Researcher: The target is a thioredoxin from a Thermoplasmatota archaeon: MTDEELVTTVTDDDYEDILEDNECVVFDFWATWCSPCIQMDPIIEGLAEEYNDKVKFGKINIENNSEVPSRFSVQSLPSFLFFKDGEIVKKERGALSKEEFEEKLKKNFDL

The starting binder is a nanobody, numbered sequentially along its chain: EVQLVESGGGVVQPGGSLRLSCVASRIDISGLAMAWYRQTPGNQRDWLATILPDGNTYYADSVKGRFTVSRDNAKNTVYLQMNSLRPEDTALYYCRDFKYGYWGQGTLVTVSS

Predicted complex (target, then binder):
């Protein structure tokens, strides 16, 4: 059974494997009490579907995972970190439109 | 029975600072995530900042760098330090606990020239 989520749930315990296993990764940092984070969900899911063969999307709940946000100095929500070949290439803070997000995917990942 | 009481609001000029306090009674905040929200007329309450039990803090992008949430568990109090205030920061400010979901009554902040 192939039941891979379009947006993978990522934790303190597995984020390094996600970065090792995927050339282009976006991490979405969120919390249940962050309404602009929740409002981004349909945009991120749509982009994850459109780019599923090129970009790995992961979401990190900062309520239950403190190591990843600390390591990358994430202190505002939502935040999106773009990784290429295991290295961060861009940090975006705040909500983005679908068009803005897509532009950043293409620019940062050379799509 | 449980009460969260905000104070410290007032009128201030743009660029000014205010420090809000939220004093809790009949609930021990030391093990709780606590947050600040604000509300303008006709709108939903907007999340601003959260402080977790371990001391980690998170901010909405609109206030990051200008607002600082902190707590004093010995006084059962949460603070919001607001700097570089702008007219769009004018709102009723609320604190909230994330375990039981209590809200305070709010304290009004008005930023006008």
């Amino acid at each position: 059974m192939t039941d891979e989520e379009l947006v993978t749930t990522v934790t303190d315990d597995d984020y390094e494997d996600i970065l090792e296993d995927n050339e282009c990764v976006v991490f979405d940092f969120w919390a249940t009490w962050c309404s602009p984070c929740i409002q981004m969900d349909p945009i991120i899911e749509g982009l994850a579907e459109e780019y599923n063969d090129k970009v790995k999307f992961g979401k990190i709940n900062i309520e239950n995972n403190s190591e990843v946000p600390s390591r990358f100095s994430v202190q505002s929500l939502p935040s999106f970190l773009f990784f290429k070949d295991g290295e961060i290439v861009k940090k975006e803070r705040g909500a983005l439109s679908k068009e803005e997000f897509e532009e950043k995917l293409k620019k940062n990942f050379d799509l | 029975e449980v009460q969260l009481v905000e104070s410290g609001g007032g009128v201030v000029q743009p660029g000014g600072s205010l420090r809000l306090s939220c004093v809790a009674s009949r609930i021990d905040i030391s093990g709780l995530a606590m947050a600040w929200y604000r509300q303008t007329p006709g709108n939903q309450r907007d999340w601003l900042a959260t402080i977790l039990p371990d001391g980690n803090t998170y901010y909405a992008d609109s206030v990051k760098g200008r607002f600082t949430v902190s707590r004093d568990n010995a006084k059962n109090t949460v603070y919001l330090q607001m700097n570089s205030l702008r007219p769009e920061d004018t709102a009723l400010y609320y604190c909230r606990d994330f375990k039981y979901g209590y809200w305070g009554q709010g304290t009004l902040v008005t930023v006008s020239s």

Where do they meet?

Modeller: Every structure here is computed, and each effect comes from comparing predicted interfaces rather than from measurement. The binder's W47, T50 and F98 lie against target W33, with W47 also reaching C34 and L77. In CDR2, Y58 rests on target I62, P69, Q75 and L77, while Y59 makes backbone hydrogen bonds with target Q75 and L77. Framework D61 touches target R93 and G94, and K64 touches target Q75 and S76.

Researcher: What happens with the binder swaps Y to W at position 58 and Y to L at position 59?

Modeller: Predicted binding is greatly reduced, and no reliable complex forms. A bulkier ring may not fit where Y58 sits, though either swap could be responsible.

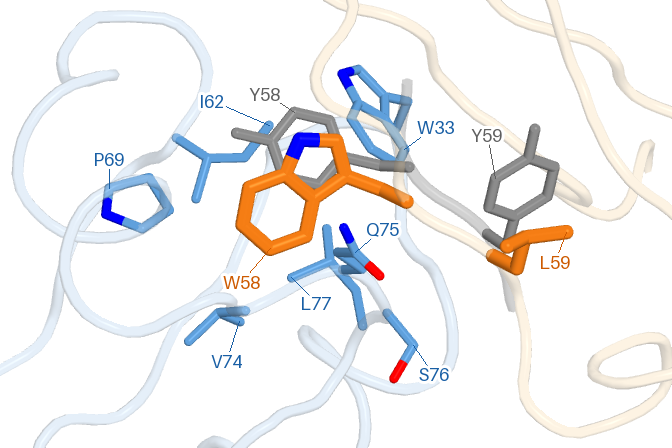
Y to W at position 58 and Y to L at position 59 near target I62, P69 and Q75, with old side chains gray, new ones orange and target residues blue. Each close-up shows one of several predicted models, with close polar atoms joined by dashes; some don't hold up in repeat predictions, and the text doesn't count them.

Researcher: T to I at position 50, with T to L at position 57?

Modeller: This variant comes out ahead in the prediction and becomes the incumbent, our running best. Position 50 still meets target W33, and 57 still only grazes target Q75. Nonpolar isoleucine plausibly suits the tryptophan ring better than threonine, but the swaps are not separated.

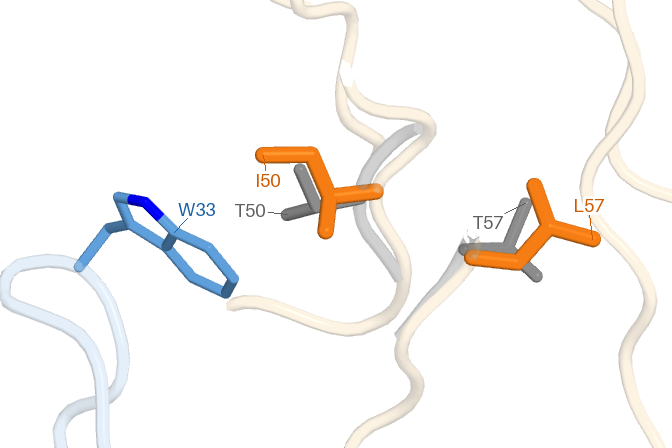
T to I at position 50 and T to L at position 57, with target W33.

Researcher: G to R at position 31, L to T at position 57 and F to H at position 98?

Modeller: Predicted binding is improved, and all three carry forward. Position 31 has no stable contact either way, and restored T57 brushes target Q75. In CDR3, histidine keeps a ring against target W33 while adding polar atoms. Binder K64 also gains a hydrogen bond to target Q75. No single swap can claim the gain.

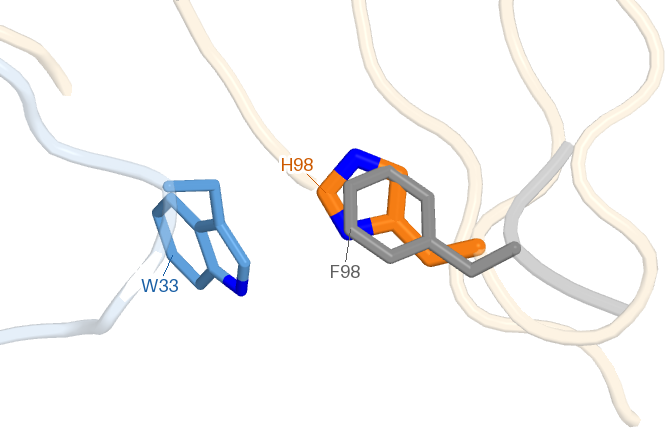
F to H at position 98, beside target W33.

Researcher: R to G at position 31, I to T at position 50 and Y to D at position 58?

Modeller: The variant falls far behind in the prediction, with no dependable placement. Two swaps restore starting residues. The third puts a small charged group where a ring covers target I62, P69 and Q75, probably a poor match for that largely nonpolar patch.

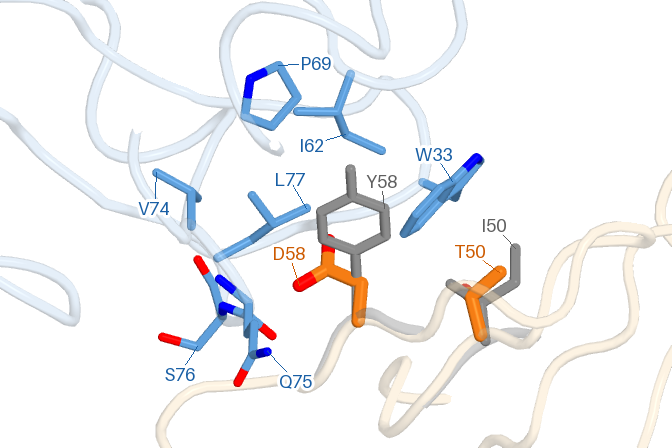
Y to D at position 58 and I to T at position 50, laid onto the earlier pose near target W33, I62 and P69.

Researcher: Y to V at position 58, plus H to R at position 98?

Modeller: It is a much poorer predicted binder, and its docking is uncertain. Valine is nonpolar but may be too short to span target I62 and P69, while arginine replaces the compact ring on target W33.

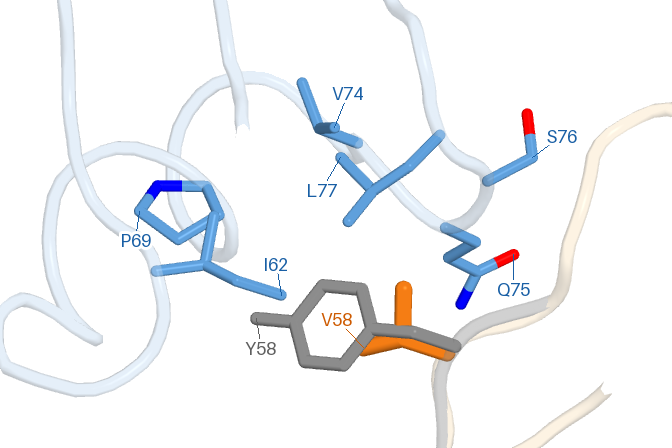
Y to V at position 58, near target I62, P69 and Q75.

Researcher: T to N at position 57 and Y to E at position 58?

Modeller: Together they are predicted to be very harmful, leaving no trustworthy pose. T57 hardly meets the target, so suspicion falls on trading Y58's broad ring for a charge.

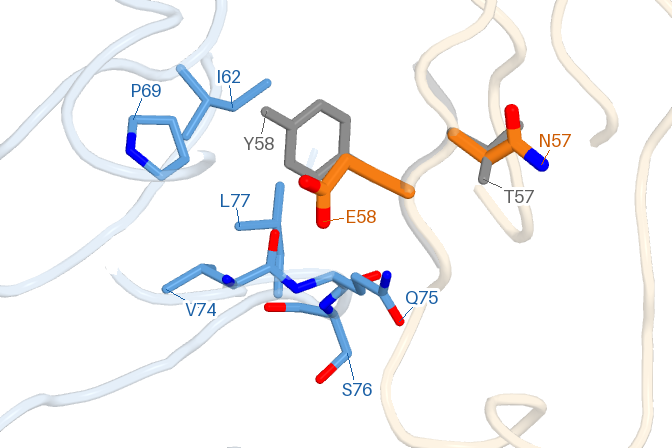
Y to E at position 58 and T to N at position 57, laid onto the earlier pose near target I62, P69 and Q75.

Researcher: Y to S at position 59, with H to D at position 98?

Modeller: These are predicted to weaken binding sharply. S59 keeps the backbone bonds to target Q75 and L77. D98, however, loses the contact with target W33 and sits near target E63, where like charges probably repel.

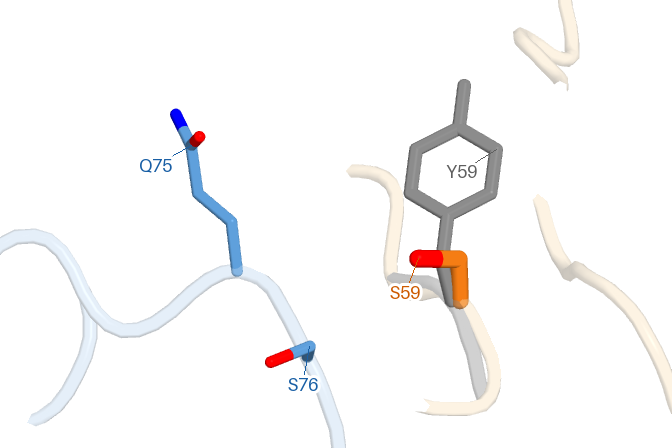
Y to S at position 59, beside target Q75 and S76.

Researcher: Y to R at position 58, Y to S at position 59 and H to F at position 98?

Modeller: Predicted binding drops steeply, and the binder finds no settled position. Both tyrosine rings along the target's Q75 loop are gone, and flexible, charged arginine may be a poor substitute on target I62 and P69.

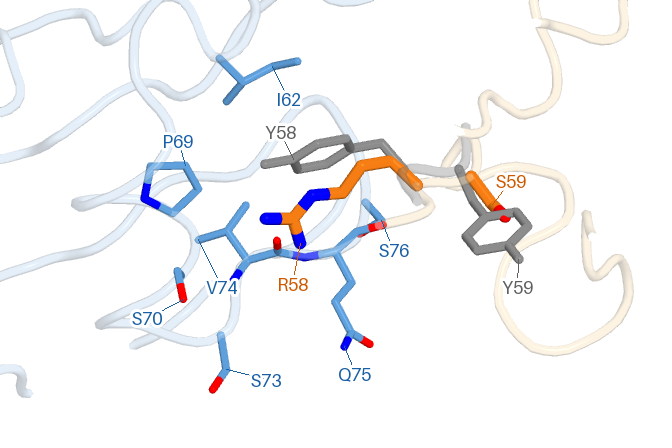
Y to R at position 58 and Y to S at position 59, laid onto the earlier pose near target I62, P69 and Q75.

Researcher: I to W at position 50 and Y to G at position 59?

Modeller: This is a far poorer predicted binder, without a credible complex. Tryptophan could crowd target W33, and glycine could loosen the backbone that pairs with target Q75 and L77.

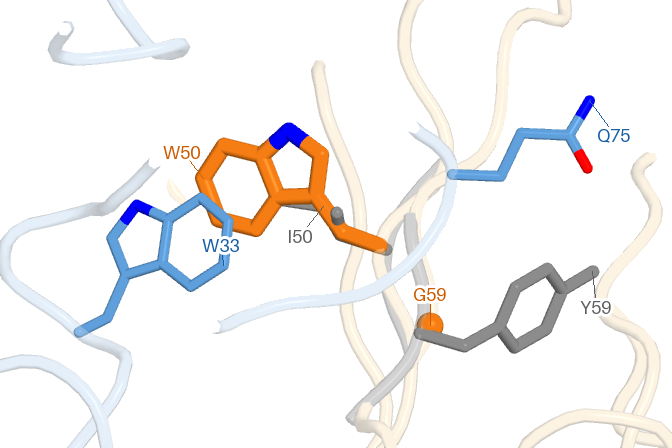
I to W at position 50 and Y to G at position 59, laid onto the earlier pose near target W33 and Q75.

Researcher: I to L at position 50, T to W at position 57 and Y to F at position 59?

Modeller: It comes out behind in the prediction. L50 still touches target W33, F59 keeps the backbone bonds, and W57 now leans on target Q75. But binder W47 loses target C34, and binder K64 gives up its bond to Q75 and lies near the similarly charged target R93. Those changes may outweigh the added packing.

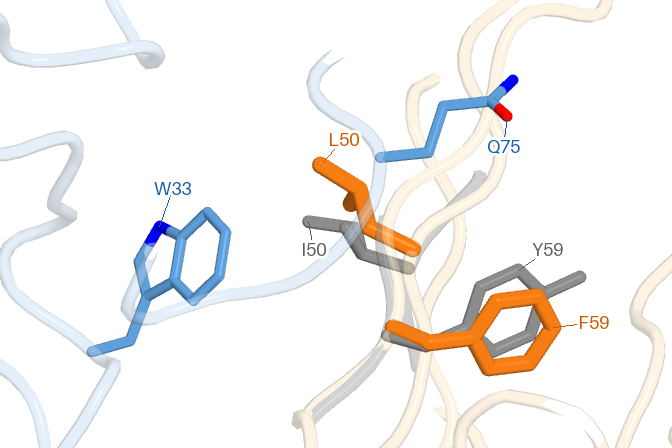
Y to F at position 59 and I to L at position 50, with target W33 and Q75.

Researcher: I to T at position 50, Y to D at position 58 and H to F at position 98?

Modeller: Predicted binding is much reduced, with no reliable pose. Both partners of target W33 revert to their starting forms, and aspartate again replaces the ring on target I62 and P69. Any of these could contribute.

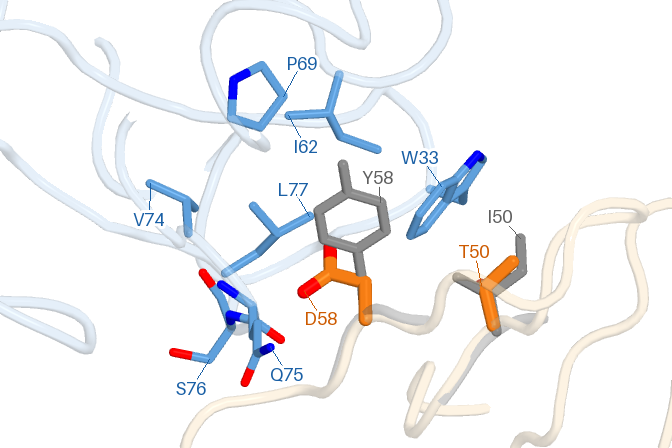
Y to D at position 58 and I to T at position 50, laid onto the earlier pose near target W33, I62 and P69.

Researcher: D to P at position 28 and L to M at position 52?

Modeller: The pair is predicted to strengthen binding, and this variant becomes the incumbent. Neither position, in CDR1 and CDR2 respectively, consistently touches the target before or after, so their contacts do not explain it. Proline might stiffen its loop.

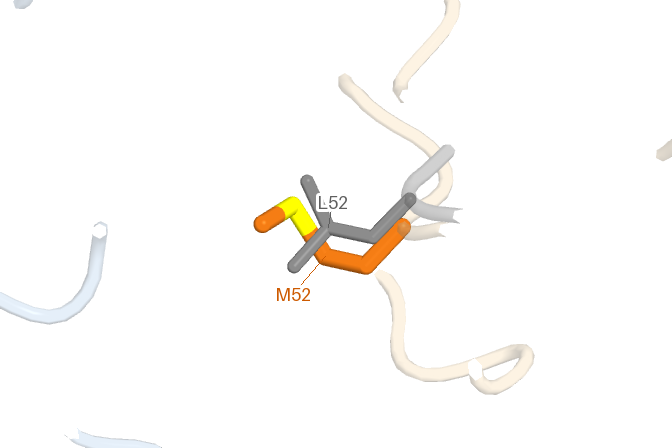
L to M at position 52, with no target residue close enough to draw.

Researcher: N to T at position 56 and Y to N at position 58?

Modeller: The variant lands far behind in the prediction and cannot be placed with confidence. In the incumbent, N56 hydrogen-bonds to target S70. Shorter threonine may not reach it, while asparagine at 58 offers little surface to target I62 and P69.

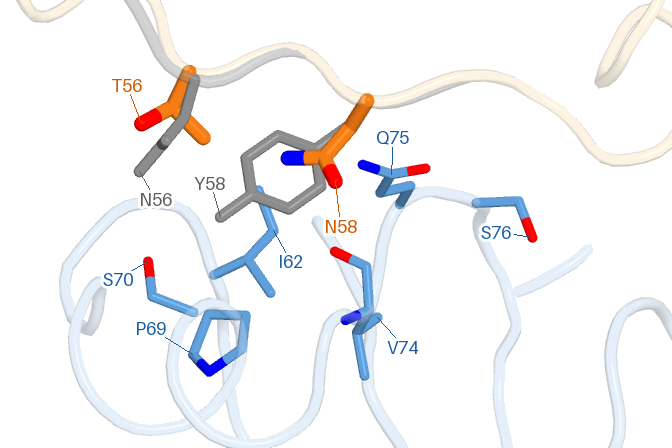
Y to N at position 58 and N to T at position 56, laid onto the earlier pose near target I62, P69 and S70.

Researcher: P to T at position 28, Y to N at position 58 and H to Y at position 98?

Modeller: That combination is predicted to be very harmful, and its pose is uncertain. P28 has no lasting target contact, but Y58's ring is lost again. The incumbent's H98 both packs and hydrogen-bonds with target W33, which larger tyrosine may not reproduce.

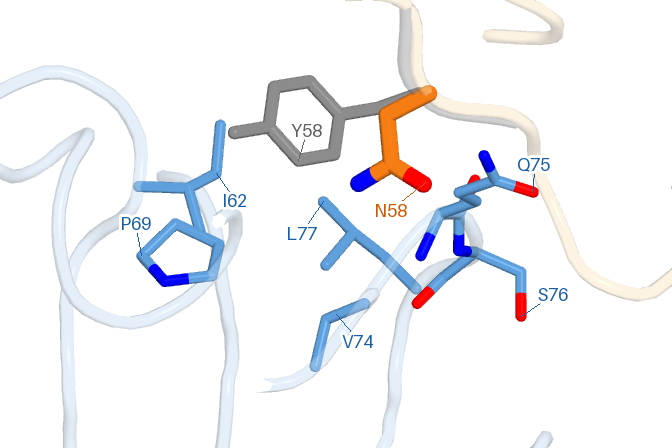
Y to N at position 58, laid onto the earlier pose near target I62, P69 and Q75.

Researcher: Y to F at position 58 and H to F at position 98?

Modeller: Predicted binding is greatly reduced. F58 keeps tyrosine's contacts and adds target V74 and L77, while F98 stays on target W33 without the hydrogen bond. That bond or tyrosine's hydroxyl may matter more than extra packing.

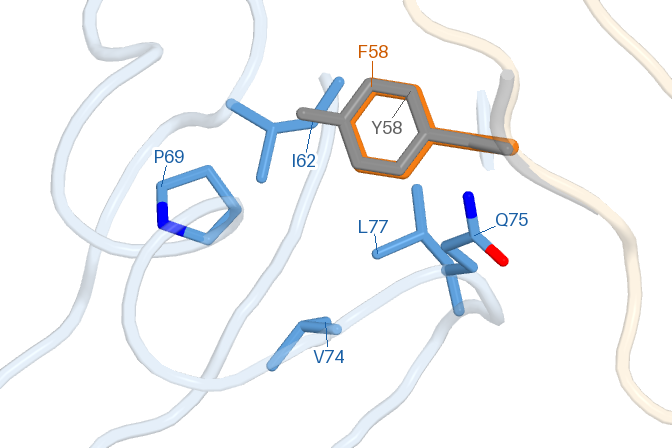
Y to F at position 58, among target I62, P69, V74, Q75 and L77.

Researcher: I to T at position 50, with H to F at position 98?

Modeller: It is a much poorer predicted binder, lacking a convincing pose. With both tyrosines intact, this points to the incumbent's I50 and H98 against target W33, singly or together. The starting design does dock with T50 and F98, so their effect may depend on the other swaps.

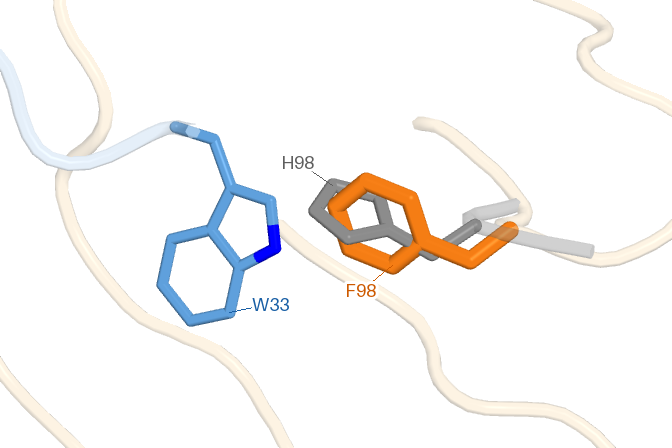
H to F at position 98, laid onto the earlier pose beside target W33.

Researcher: Y to I at position 59 and H to I at position 98?

Modeller: They are predicted to weaken binding greatly. I59 retains the backbone bonds to target Q75 and L77. I98 still touches target W33, but has neither a ring nor a side chain able to hydrogen-bond, which may account for the loss.

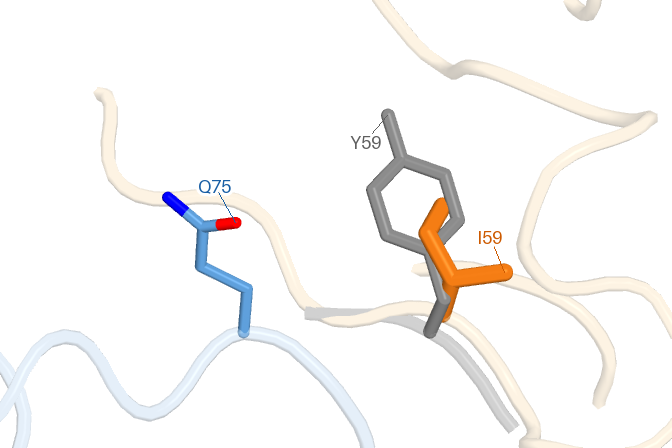
Y to I at position 59, beside target Q75.

Researcher: I to L at position 50 and H to I at position 98?

Modeller: The variant comes out far behind in the prediction, with no secure docking. L50 stays on target W33 in the earlier variant that keeps H98, so losing histidine seems the likelier cause.

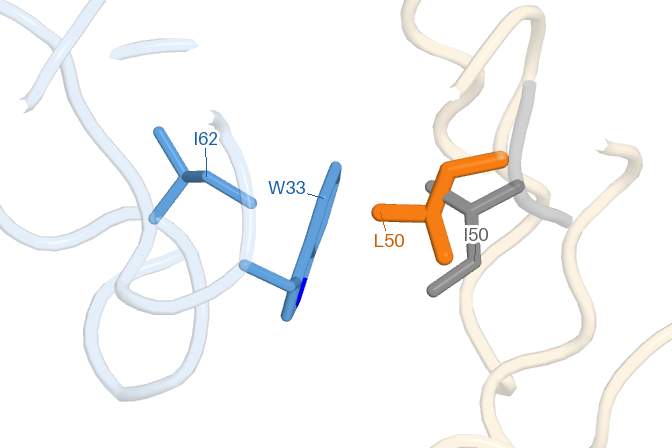
I to L at position 50, near target W33 and I62.

Researcher: Y to N at position 58 and H to F at position 98?

Modeller: Predicted binding falls heavily, and no dependable complex emerges. The swaps remove both the ring covering target I62 and P69 and the histidine bonded to target W33, plausibly weakening two anchors at once.

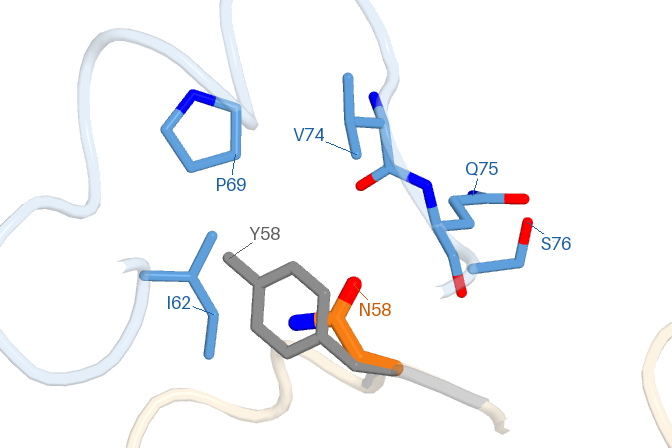
Y to N at position 58, laid onto the earlier pose near target I62, P69 and Q75.

Researcher: Which design is best overall?

Modeller: The incumbent, carrying P28, R31, I50, M52 and H98, is a far better predicted binder than the start, with a confidently modelled interface: EVQLVESGGGVVQPGGSLRLSCVASRIPISRLAMAWYRQTPGNQRDWLAIIMPDGNTYYADSVKGRFTVSRDNAKNTVYLQMNSLRPEDTALYYCRDHKYGYWGQGTLVTVSS

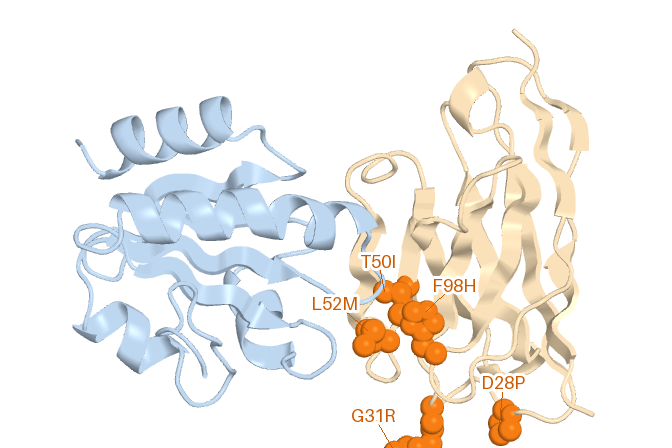
The final complex, with the target pale blue, the binder pale orange and side chains that differ from the start as orange spheres.

Researcher: What does this target want from a binder?

Modeller: Since swaps always come in groups, individual preferences are inferences. Around target W33, the predictions favor the binder's W47, a medium nonpolar isoleucine at 50, and histidine at 98, which can both pack and hydrogen-bond. They favor tyrosine at 58 over target I62, P69 and Q75, and N56 bonded to target S70. Binder positions 59 and 61 bond through their backbones to the target's Q75 to L77 stretch, with tyrosine the favored side chain at 59.

The predictions argue against replacing Y58, especially with small or charged residues, putting an acid at 98 near target E63, or adding bulk at 50 or 57. Extra contacts do not guarantee better predicted binding when existing hydrogen bonds are lost.